The target is a tetrahydromethanopterin synthesis protein from Pseudomonadota.

Target sequence: MPLIHECVVTTLSPEGRPHIAPLGLIEEHGFWIAAPFRPSSTLFNLTHNPKATASFTDDARIFAGLVAGQRNWPLTDIEGWPAPRLSAALAHAELIVARVEEHELRPRFFCRVRRIESHRAFLGMNRARAAVLEAAILATRLDMLPREKIESELAYLQIAIDKTAGDAEREAWNMVMEKIDAYKERAEKCASR

Starting nanobody, numbered sequentially along the chain: EVQLVESGGGLVQAGGSLRLSCAASGSNFDTYVRRWYRQAPGKQRELVASISRYGSTAYVDSVKGRFTISRDNAENTLYLQMNSLKPEDTAVYYCWDYGFGGEGRSYWGQGTQVTVSS

Computed backbone of the complex, before any changes:
Amino acid sequence: MPLIHECVVTTLSPEGRPHIAPLGLIEEHGFWIAAPFRPSSTLFNLTHNPKATASFTDDARIFAGLVAGQRNWPLTDIEGWPAPRLSAALAHAELIVARVEEHELRPRFFCRVRRIESHRAFLGMNRARAAVLEAAILATRLDMLPREKIESELAYLQIAIDKTAGDAEREAWNMVMEKIDAYKERAEKCASR
Amino acid sequence: EVQLVESGGGLVQAGGSLRLSCAASGSNFDTYVRRWYRQAPGKQRELVASISRYGSTAYVDSVKGRFTISRDNAENTLYLQMNSLKPEDTAVYYCWDYGFGGEGRSYWGQGTQVTVSS
């Protein structure tokens, strides 16, 4: 299994309008591969604009917010490059699509990394931030997993929240839980019909 | 190296139609995305339309419903069908390609003049 970089990717419409989304970039054979699902704004934008920016952040609220539908996160222009980065990025990578492998559901965009730049220090790993990321991933797969498995995973992740979360991490956790709770309520109503 | 040659420009009355062509030639031609741009006197060059290697299209609002971008892969030719032309469409129209290579390169044509008389 290849290494996956969990980041936030800025893509551009043909007119140059930015769109951000969380995306795992697959590191394989000297490329970083974006594989967005059909349909998505990320896919449309990459299809029409080969330049993108990966932002690496430790702010769990951004990942949680994006999964919960909040997309208004501050962006900072990069000199000499059309796709801005997250203002919160600790580092960014400038991506250029060099090859595309077609697929009915998840085309694979093989990106060359032009440049990586650091902006702020990484102050170490935090278990609550990792737990928020795992919970956000679960929140995108609620249709694919048994309820008992979801509950078991969340109970385990809650331990990291209880022991190591600050205010920002608790806020992020609550955003993800709200989305999961809303799904459970909709699923309960549909099952009772 | 890719060379792009536009043709089909000219003078037309408002409400008329023109079809622009862009013939692409060169070894190892493999396009990712192709676009038409235009530049009116005293203005910056602007996107008109874009077409992906998959056939997905995009247009600026001012030309939606009037212009159609298309391609013929067998002839390596890009087209722009321009209907219901307006005087504000007067510009030099440029073909643009982004093609695959070691680093990915863009190529520009030399342009073709479109003049729409009122």

All structures and binding outcomes described here were predicted by computation, and none was measured in an experiment.

## Mutant 1: position 52

With the starting nanobody as the baseline, the first mutation was S to L at position 52, in CDR2, where the serine rested against target T47. Predicted affinity decreased sharply, and no reliable binding arrangement emerged. A branched hydrocarbon may have been too bulky or too nonpolar beside the threonine.

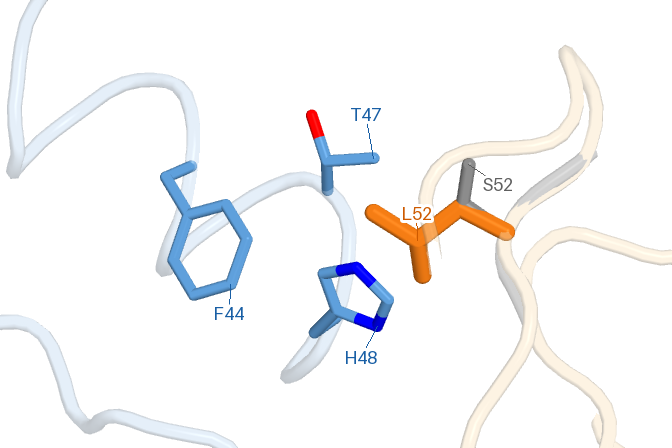
S to L at position 52, overlaid on the earlier pose, with the old side chain gray, the new one orange and target F44, T47 and H48 blue. Here and below, any dashes link polar atoms that lie close in one sampled model; the text follows the consensus of the predictions, so the two can differ.

## Mutant 2: position 56

The CDR2 mutation S to E at position 56 replaced a residue that hydrogen-bonded to target H48 through both backbone and side chain. The mutant was predicted to bind worse and could not be placed with confidence. Glutamate was perhaps too long for such a close approach to the histidine.

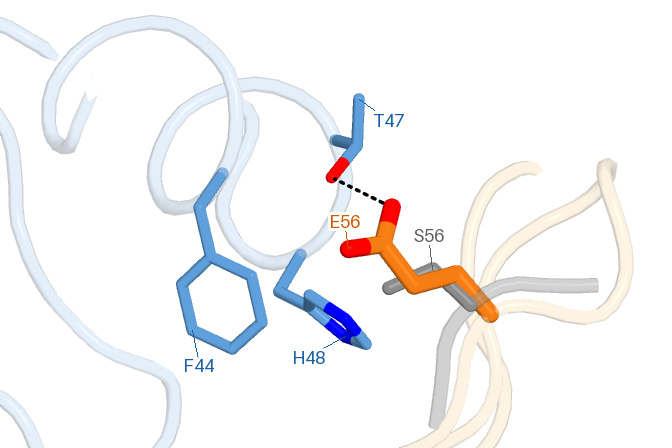
S to E at position 56, with target F44, T47 and H48.

## Mutant 3: position 32

In CDR1, Y to T at position 32 replaced a tyrosine that hydrogen-bonded to the backbone of target L46 and lay against T47, P50, V97, V100 and F109. The modelled interface deteriorated severely, leaving no dependable pose. Threonine was probably too short to cover this largely hydrophobic patch.

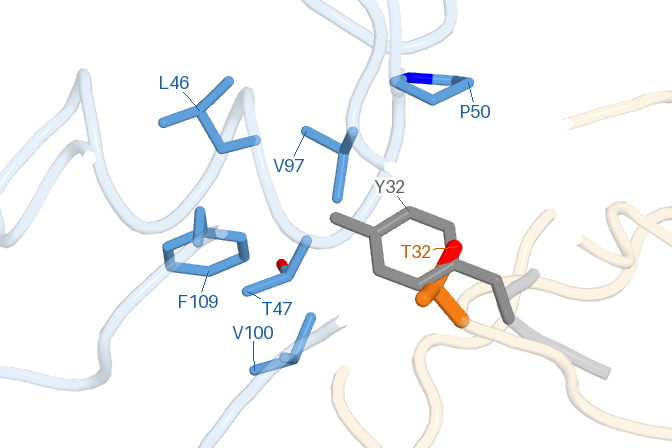
Y to T at position 32, with target L46, T47, P50, V97, V100 and F109.

## Mutant 4: positions 54 and 59

Two CDR2 mutations came together, Y to R at position 54 and Y to F at position 59. Y54 had leaned on target V100 and E102, while Y59 only grazed target E15. Computed binding went down steeply, and the placement became uncertain. Losing the ring at 54 seemed the likelier cause, given its closer contacts, but neither mutation was tested alone.

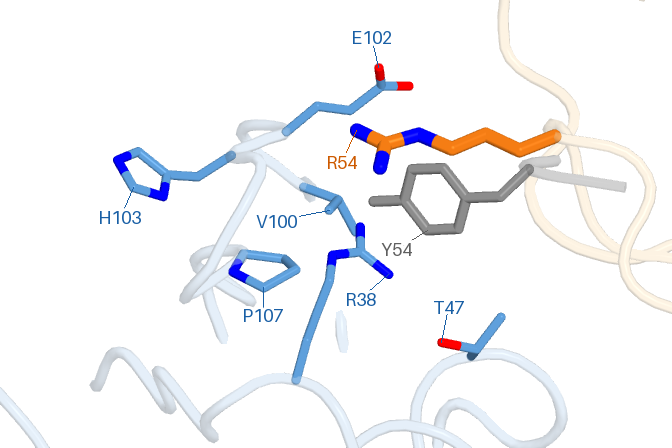
Y to R at position 54, overlaid on the earlier pose, with target R38, T47, V100, E102, H103 and P107.

## Mutant 5: positions 58 and 103

This mutant combined A to K at position 58, in CDR2, with E to S at position 103, in CDR3. The alanine had touched target P14, and the glutamate's backbone had hydrogen-bonded to target R112. The pair was predicted to be highly damaging and gave no trustworthy complex. Lysine may have crowded the proline, or removing a negative charge near the arginine may have been costly.

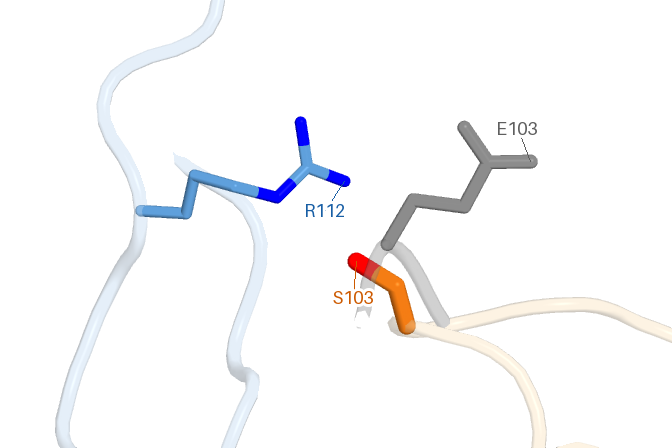
E to S at position 103, overlaid on the earlier pose, with target R112.

## Mutant 6: position 56

The serine bonded to target H48 was changed again, by S to F at position 56. Predicted affinity decreased, and the pose was unresolved. Like glutamate, phenylalanine is much larger than serine, which suggested limited room here.

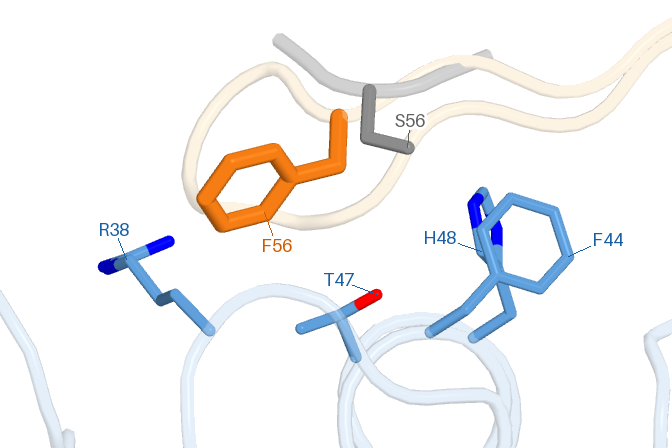
S to F at position 56, with target R38, F44, T47 and H48.

## Mutant 7: positions 32 and 56

Y to N at position 32 accompanied S to G at position 56, altering both the contact with the target's hydrophobic patch and a partner of target H48. The mutant was predicted to bind far worse, with no convincing placement. A short polar residue at 32 could have sufficed to explain this, so glycine's effect remained unknown.

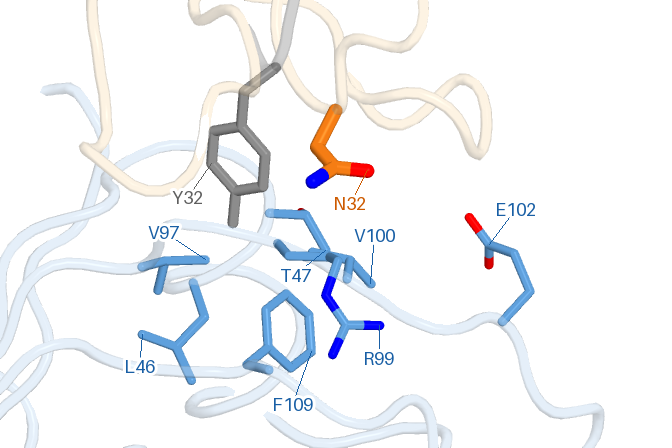
Y to N at position 32, with target L46, T47, V97, R99, V100, E102 and F109.

## Mutant 8: position 52

The mutation S to N at position 52 replaced the serine lying against target T47. The modelled interface improved, and this mutant became the baseline.

N52 hydrogen-bonded to T47 and packed against both T47 and H48. Elsewhere, binder Y98 gained contact with target I96, while binder S56 lost its backbone bond to H48. Asparagine resembles leucine in size, so their opposite outcomes pointed to the polar amide as the useful feature.

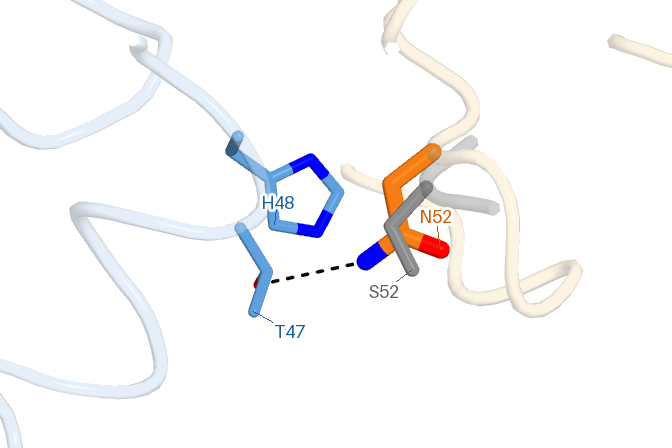
S to N at position 52, with target T47 and H48.

## Mutant 9: position 30

D to R at position 30 reversed the charge of a CDR1 residue with no persistent target contact. Computed binding went down. The arginine found no steady partner either. Binder S56 lost its remaining bond to target H48, although binder Y32 touched target F109 and binder R53 formed a salt bridge with target E102. These mixed, indirect shifts offered no clear explanation.

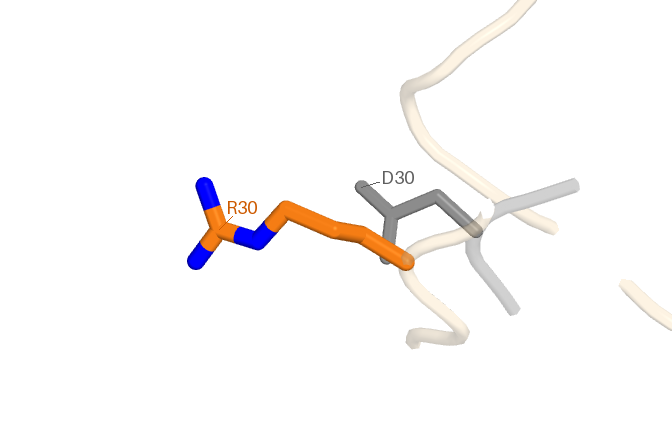
D to R at position 30, with no target residue near enough to be drawn.

## Mutant 10: positions 32 and 56

Y to A at position 32 was paired with S to P at position 56. The tyrosine had engaged target L46, T47, P50, V97 and V100, and the serine had bonded to H48. Predicted affinity decreased greatly, and no credible pose remained. Alanine presumably left the patch uncovered, and proline may also have distorted CDR2.

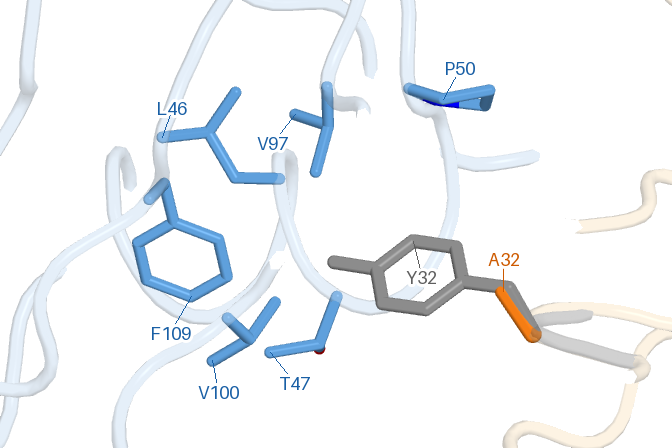
Y to A at position 32, overlaid on the earlier pose, with target L46, T47, P50, V97, V100 and F109.

## Mutant 11: positions 98 and 100

CDR3 received Y to F at position 98 and F to L at position 100. Y98 had touched target P50 and I96 and hydrogen-bonded to the backbone of V97, while F100 had lain along target V97, A98 and R99. The combination was predicted to be advantageous and became the baseline.

F98 kept both packing partners without the hydrogen bond, and L100 kept V97 and A98 but left R99. Fewer contacts did not explain a gain, though slightly smaller nonpolar side chains may have fitted the target strand more comfortably. Neither mutation could be credited alone.

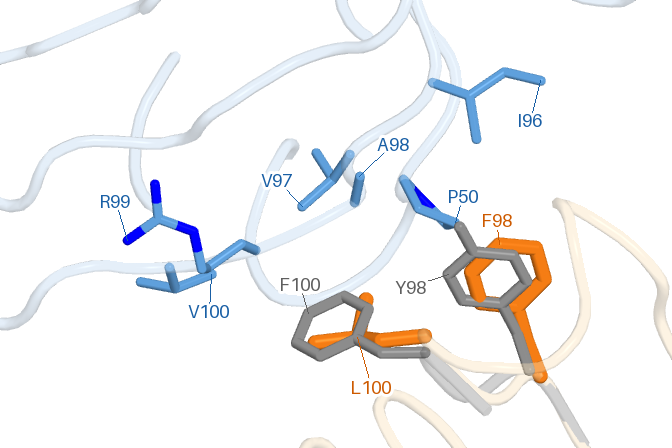
Y to F at position 98 and F to L at position 100, with target P50, I96, V97, A98, R99 and V100.

## Mutant 12: positions 52 and 58

N to S at position 52 restored the original serine, alongside A to G at position 58. The asparagine had bonded to target T47 and touched H48, and the alanine had rested on P14. This mutant was predicted to bind worse.

S52 still touched T47 and H48 but lacked the hydrogen bond, and G58 only brushed P14 and H48. These losses apparently outweighed new contacts from binder Y32 to target L46 and F109, and from binder R35 to target N49.

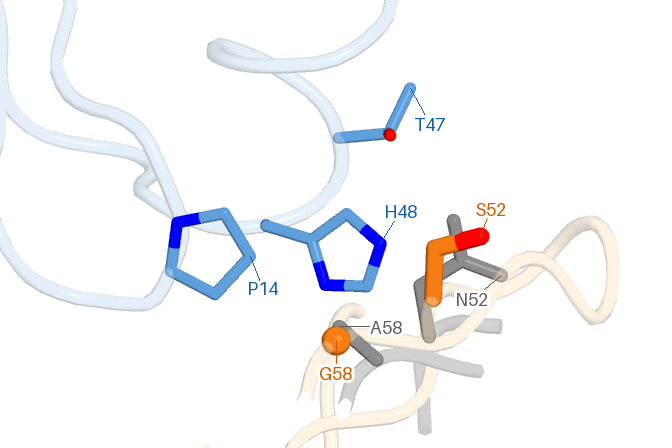
N to S at position 52 and A to G at position 58, with target P14, T47 and H48.

## Mutant 13: positions 32 and 98

Y to M at position 32 and F to M at position 98 replaced two rings that shared target P50. Y32 had also engaged L46, T47, V97 and V100, and F98 had reached I96. The modelled interface deteriorated badly.

M32 touched T47, P50, V97 and F109 but lost L46 and V100, while M98 retained only P50. Binder S56 also lost its bond to target H48. Two flexible chains may have enclosed the proline less well than two rigid rings.

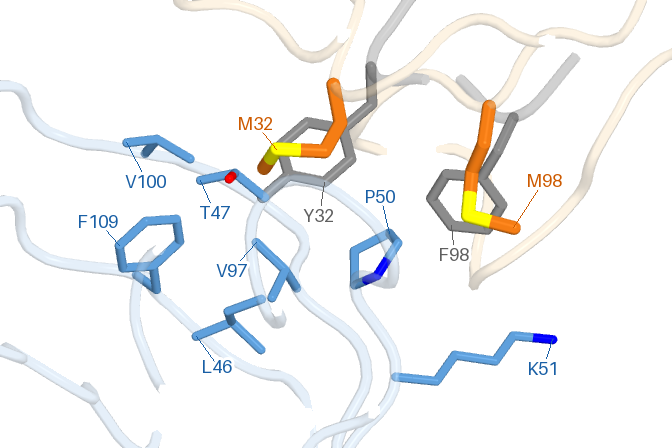
Y to M at position 32 and F to M at position 98, with target L46, T47, P50, K51, V97, V100 and F109.

## Mutant 14: positions 32 and 54

Y to N at position 32 returned with V replacing Y at position 54. Y32 had covered the hydrophobic patch, while Y54 now lay against target T47 and E102 and hydrogen-bonded to the latter. Computed binding went down drastically, with no reliable pose. Valine could not make that side-chain bond, but the short residue at 32 was an equally plausible cause.

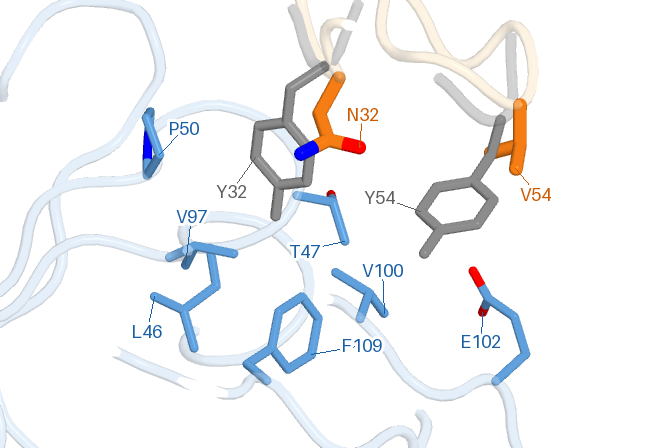
Y to N at position 32 and Y to V at position 54, overlaid on the earlier pose, with target L46, T47, P50, V97, V100, E102 and F109.

## Mutant 15: position 56

S to D at position 56 again replaced the serine bonded to target H48. The mutation was predicted to be tolerated, with little change, and the baseline was kept. D56 made only glancing contact with H48, but binder S50 formed a hydrogen bond to it, perhaps compensating. Glutamate's poorer result, though on an earlier baseline, suggested that length mattered more than charge.

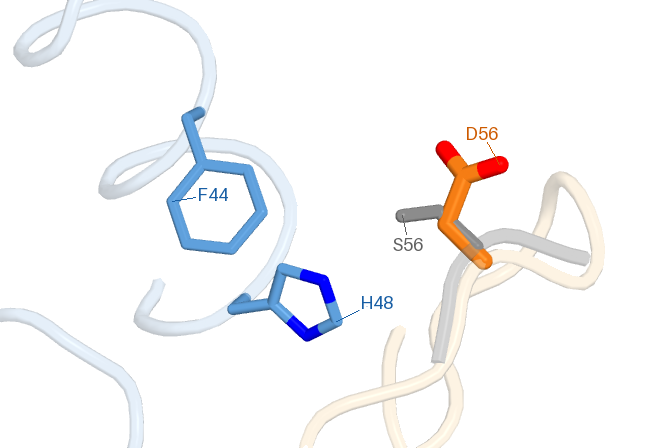
S to D at position 56, with target F44 and H48.

## Mutant 16: positions 32 and 104

Y to L at position 32 was combined with G to P at position 104, in CDR3. The tyrosine had bonded to target L46 and covered T47, P50, V97 and V100, whereas the glycine had scarcely reached target K51 and I96. Predicted affinity increased, making this the baseline.

L32 retained T47, P50 and V97, and P104 settled against I96, V97 and A98. Binder G101 gained a backbone-to-backbone hydrogen bond with target A98, binder S50 bonded to target H48, and binder R53 formed a salt bridge with target E102. Proline may have stiffened CDR3 against the strand while leucine preserved enough hydrophobic contact, but their contributions were not separated.

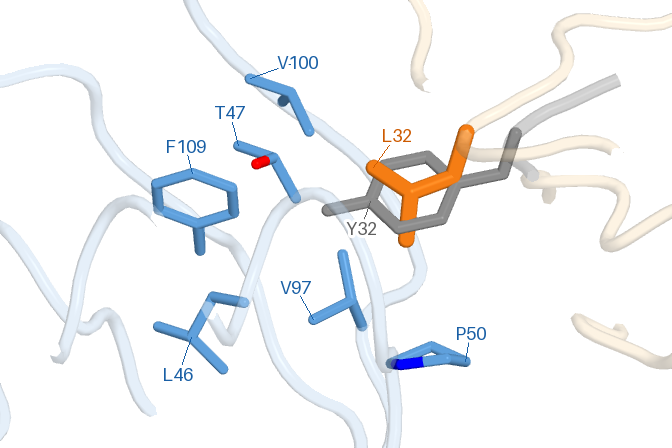
Y to L at position 32, with target L46, T47, P50, V97, V100 and F109.

## Mutant 17: position 101

G to R at position 101 altered the CDR3 residue whose backbone paired with that of target A98. The mutation was predicted to be damaging. R101 made no lasting contact, and neighbouring binder G102 lost its backbone bond to target R112. The loop probably needed glycine's small size or conformational freedom to lie so close.

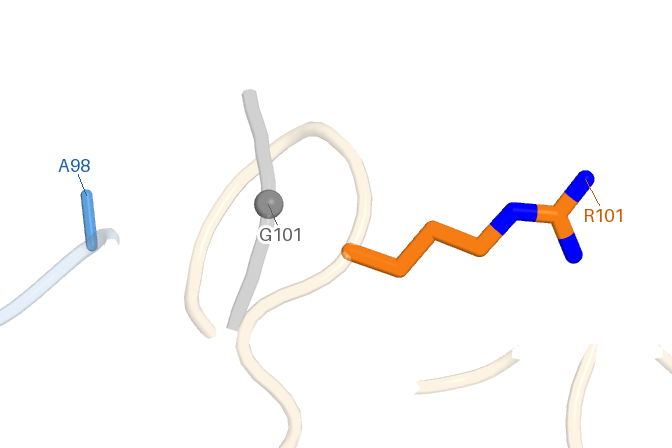
G to R at position 101, with target A98.

## Mutant 18: positions 32 and 58

L to I at position 32 came with A to G at position 58. The leucine had touched target T47, P50 and V97, and the alanine P14. The modelled interface deteriorated.

I32 kept those partners and added F109, but G58 had no steady contact. Binder L47 also left target P14, and the bonds from binder S50 to target H48 and binder G102 to target R112 disappeared. As in mutant 12, losing the methyl group at 58 may have loosened the hold on P14, although isoleucine could have contributed.

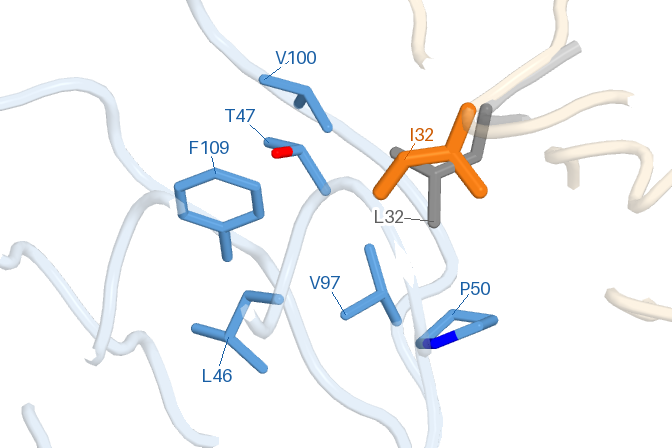
L to I at position 32, with target L46, T47, P50, V97, V100 and F109.

## The final design and the target's preferences

Mutant 16 was the best design overall, with a confidently modelled interface and far better predicted binding than the start. It carried Y to L at position 32, S to N at 52, Y to F at 98, F to L at 100 and G to P at 104.

Final sequence: EVQLVESGGGLVQAGGSLRLSCAASGSNFDTLVRRWYRQAPGKQRELVASINRYGSTAYVDSVKGRFTISRDNAENTLYLQMNSLKPEDTAVYYCWDFGLGGEPRSYWGQGTQVTVSS

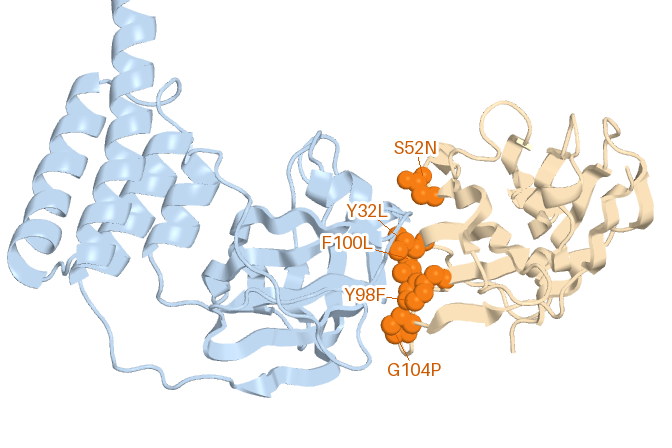
The final complex, with the target pale blue, the binder pale orange and the side chains that differ from the start as orange spheres.

The predictions favored nonpolar cover for target P50 and the strand from I96 to A98, supplied by binder L32, F98, L100 and P104. Tyrosine also served at 32, but every mutant with a short residue there fared much worse, as did the one with methionines at both 32 and 98. Glycine was preferred to arginine at binder position 101, where the backbone met target A98, next to the bond from binder G102 to target R112.

Around target T47 and H48, the predictions favored compact polar side chains: asparagine rather than leucine at binder position 52, and serine or aspartate rather than glutamate or phenylalanine at 56. Binder R35 and S50 added hydrogen bonds to H48. At the edges, the models supported keeping binder R53 and Y54 against target E102 and binder A58 against target P14, although substitutions at 54 and 58 were only tried in pairs and R53 was never varied. They also argued against arginine in place of binder D30, even though that position made no steady contact.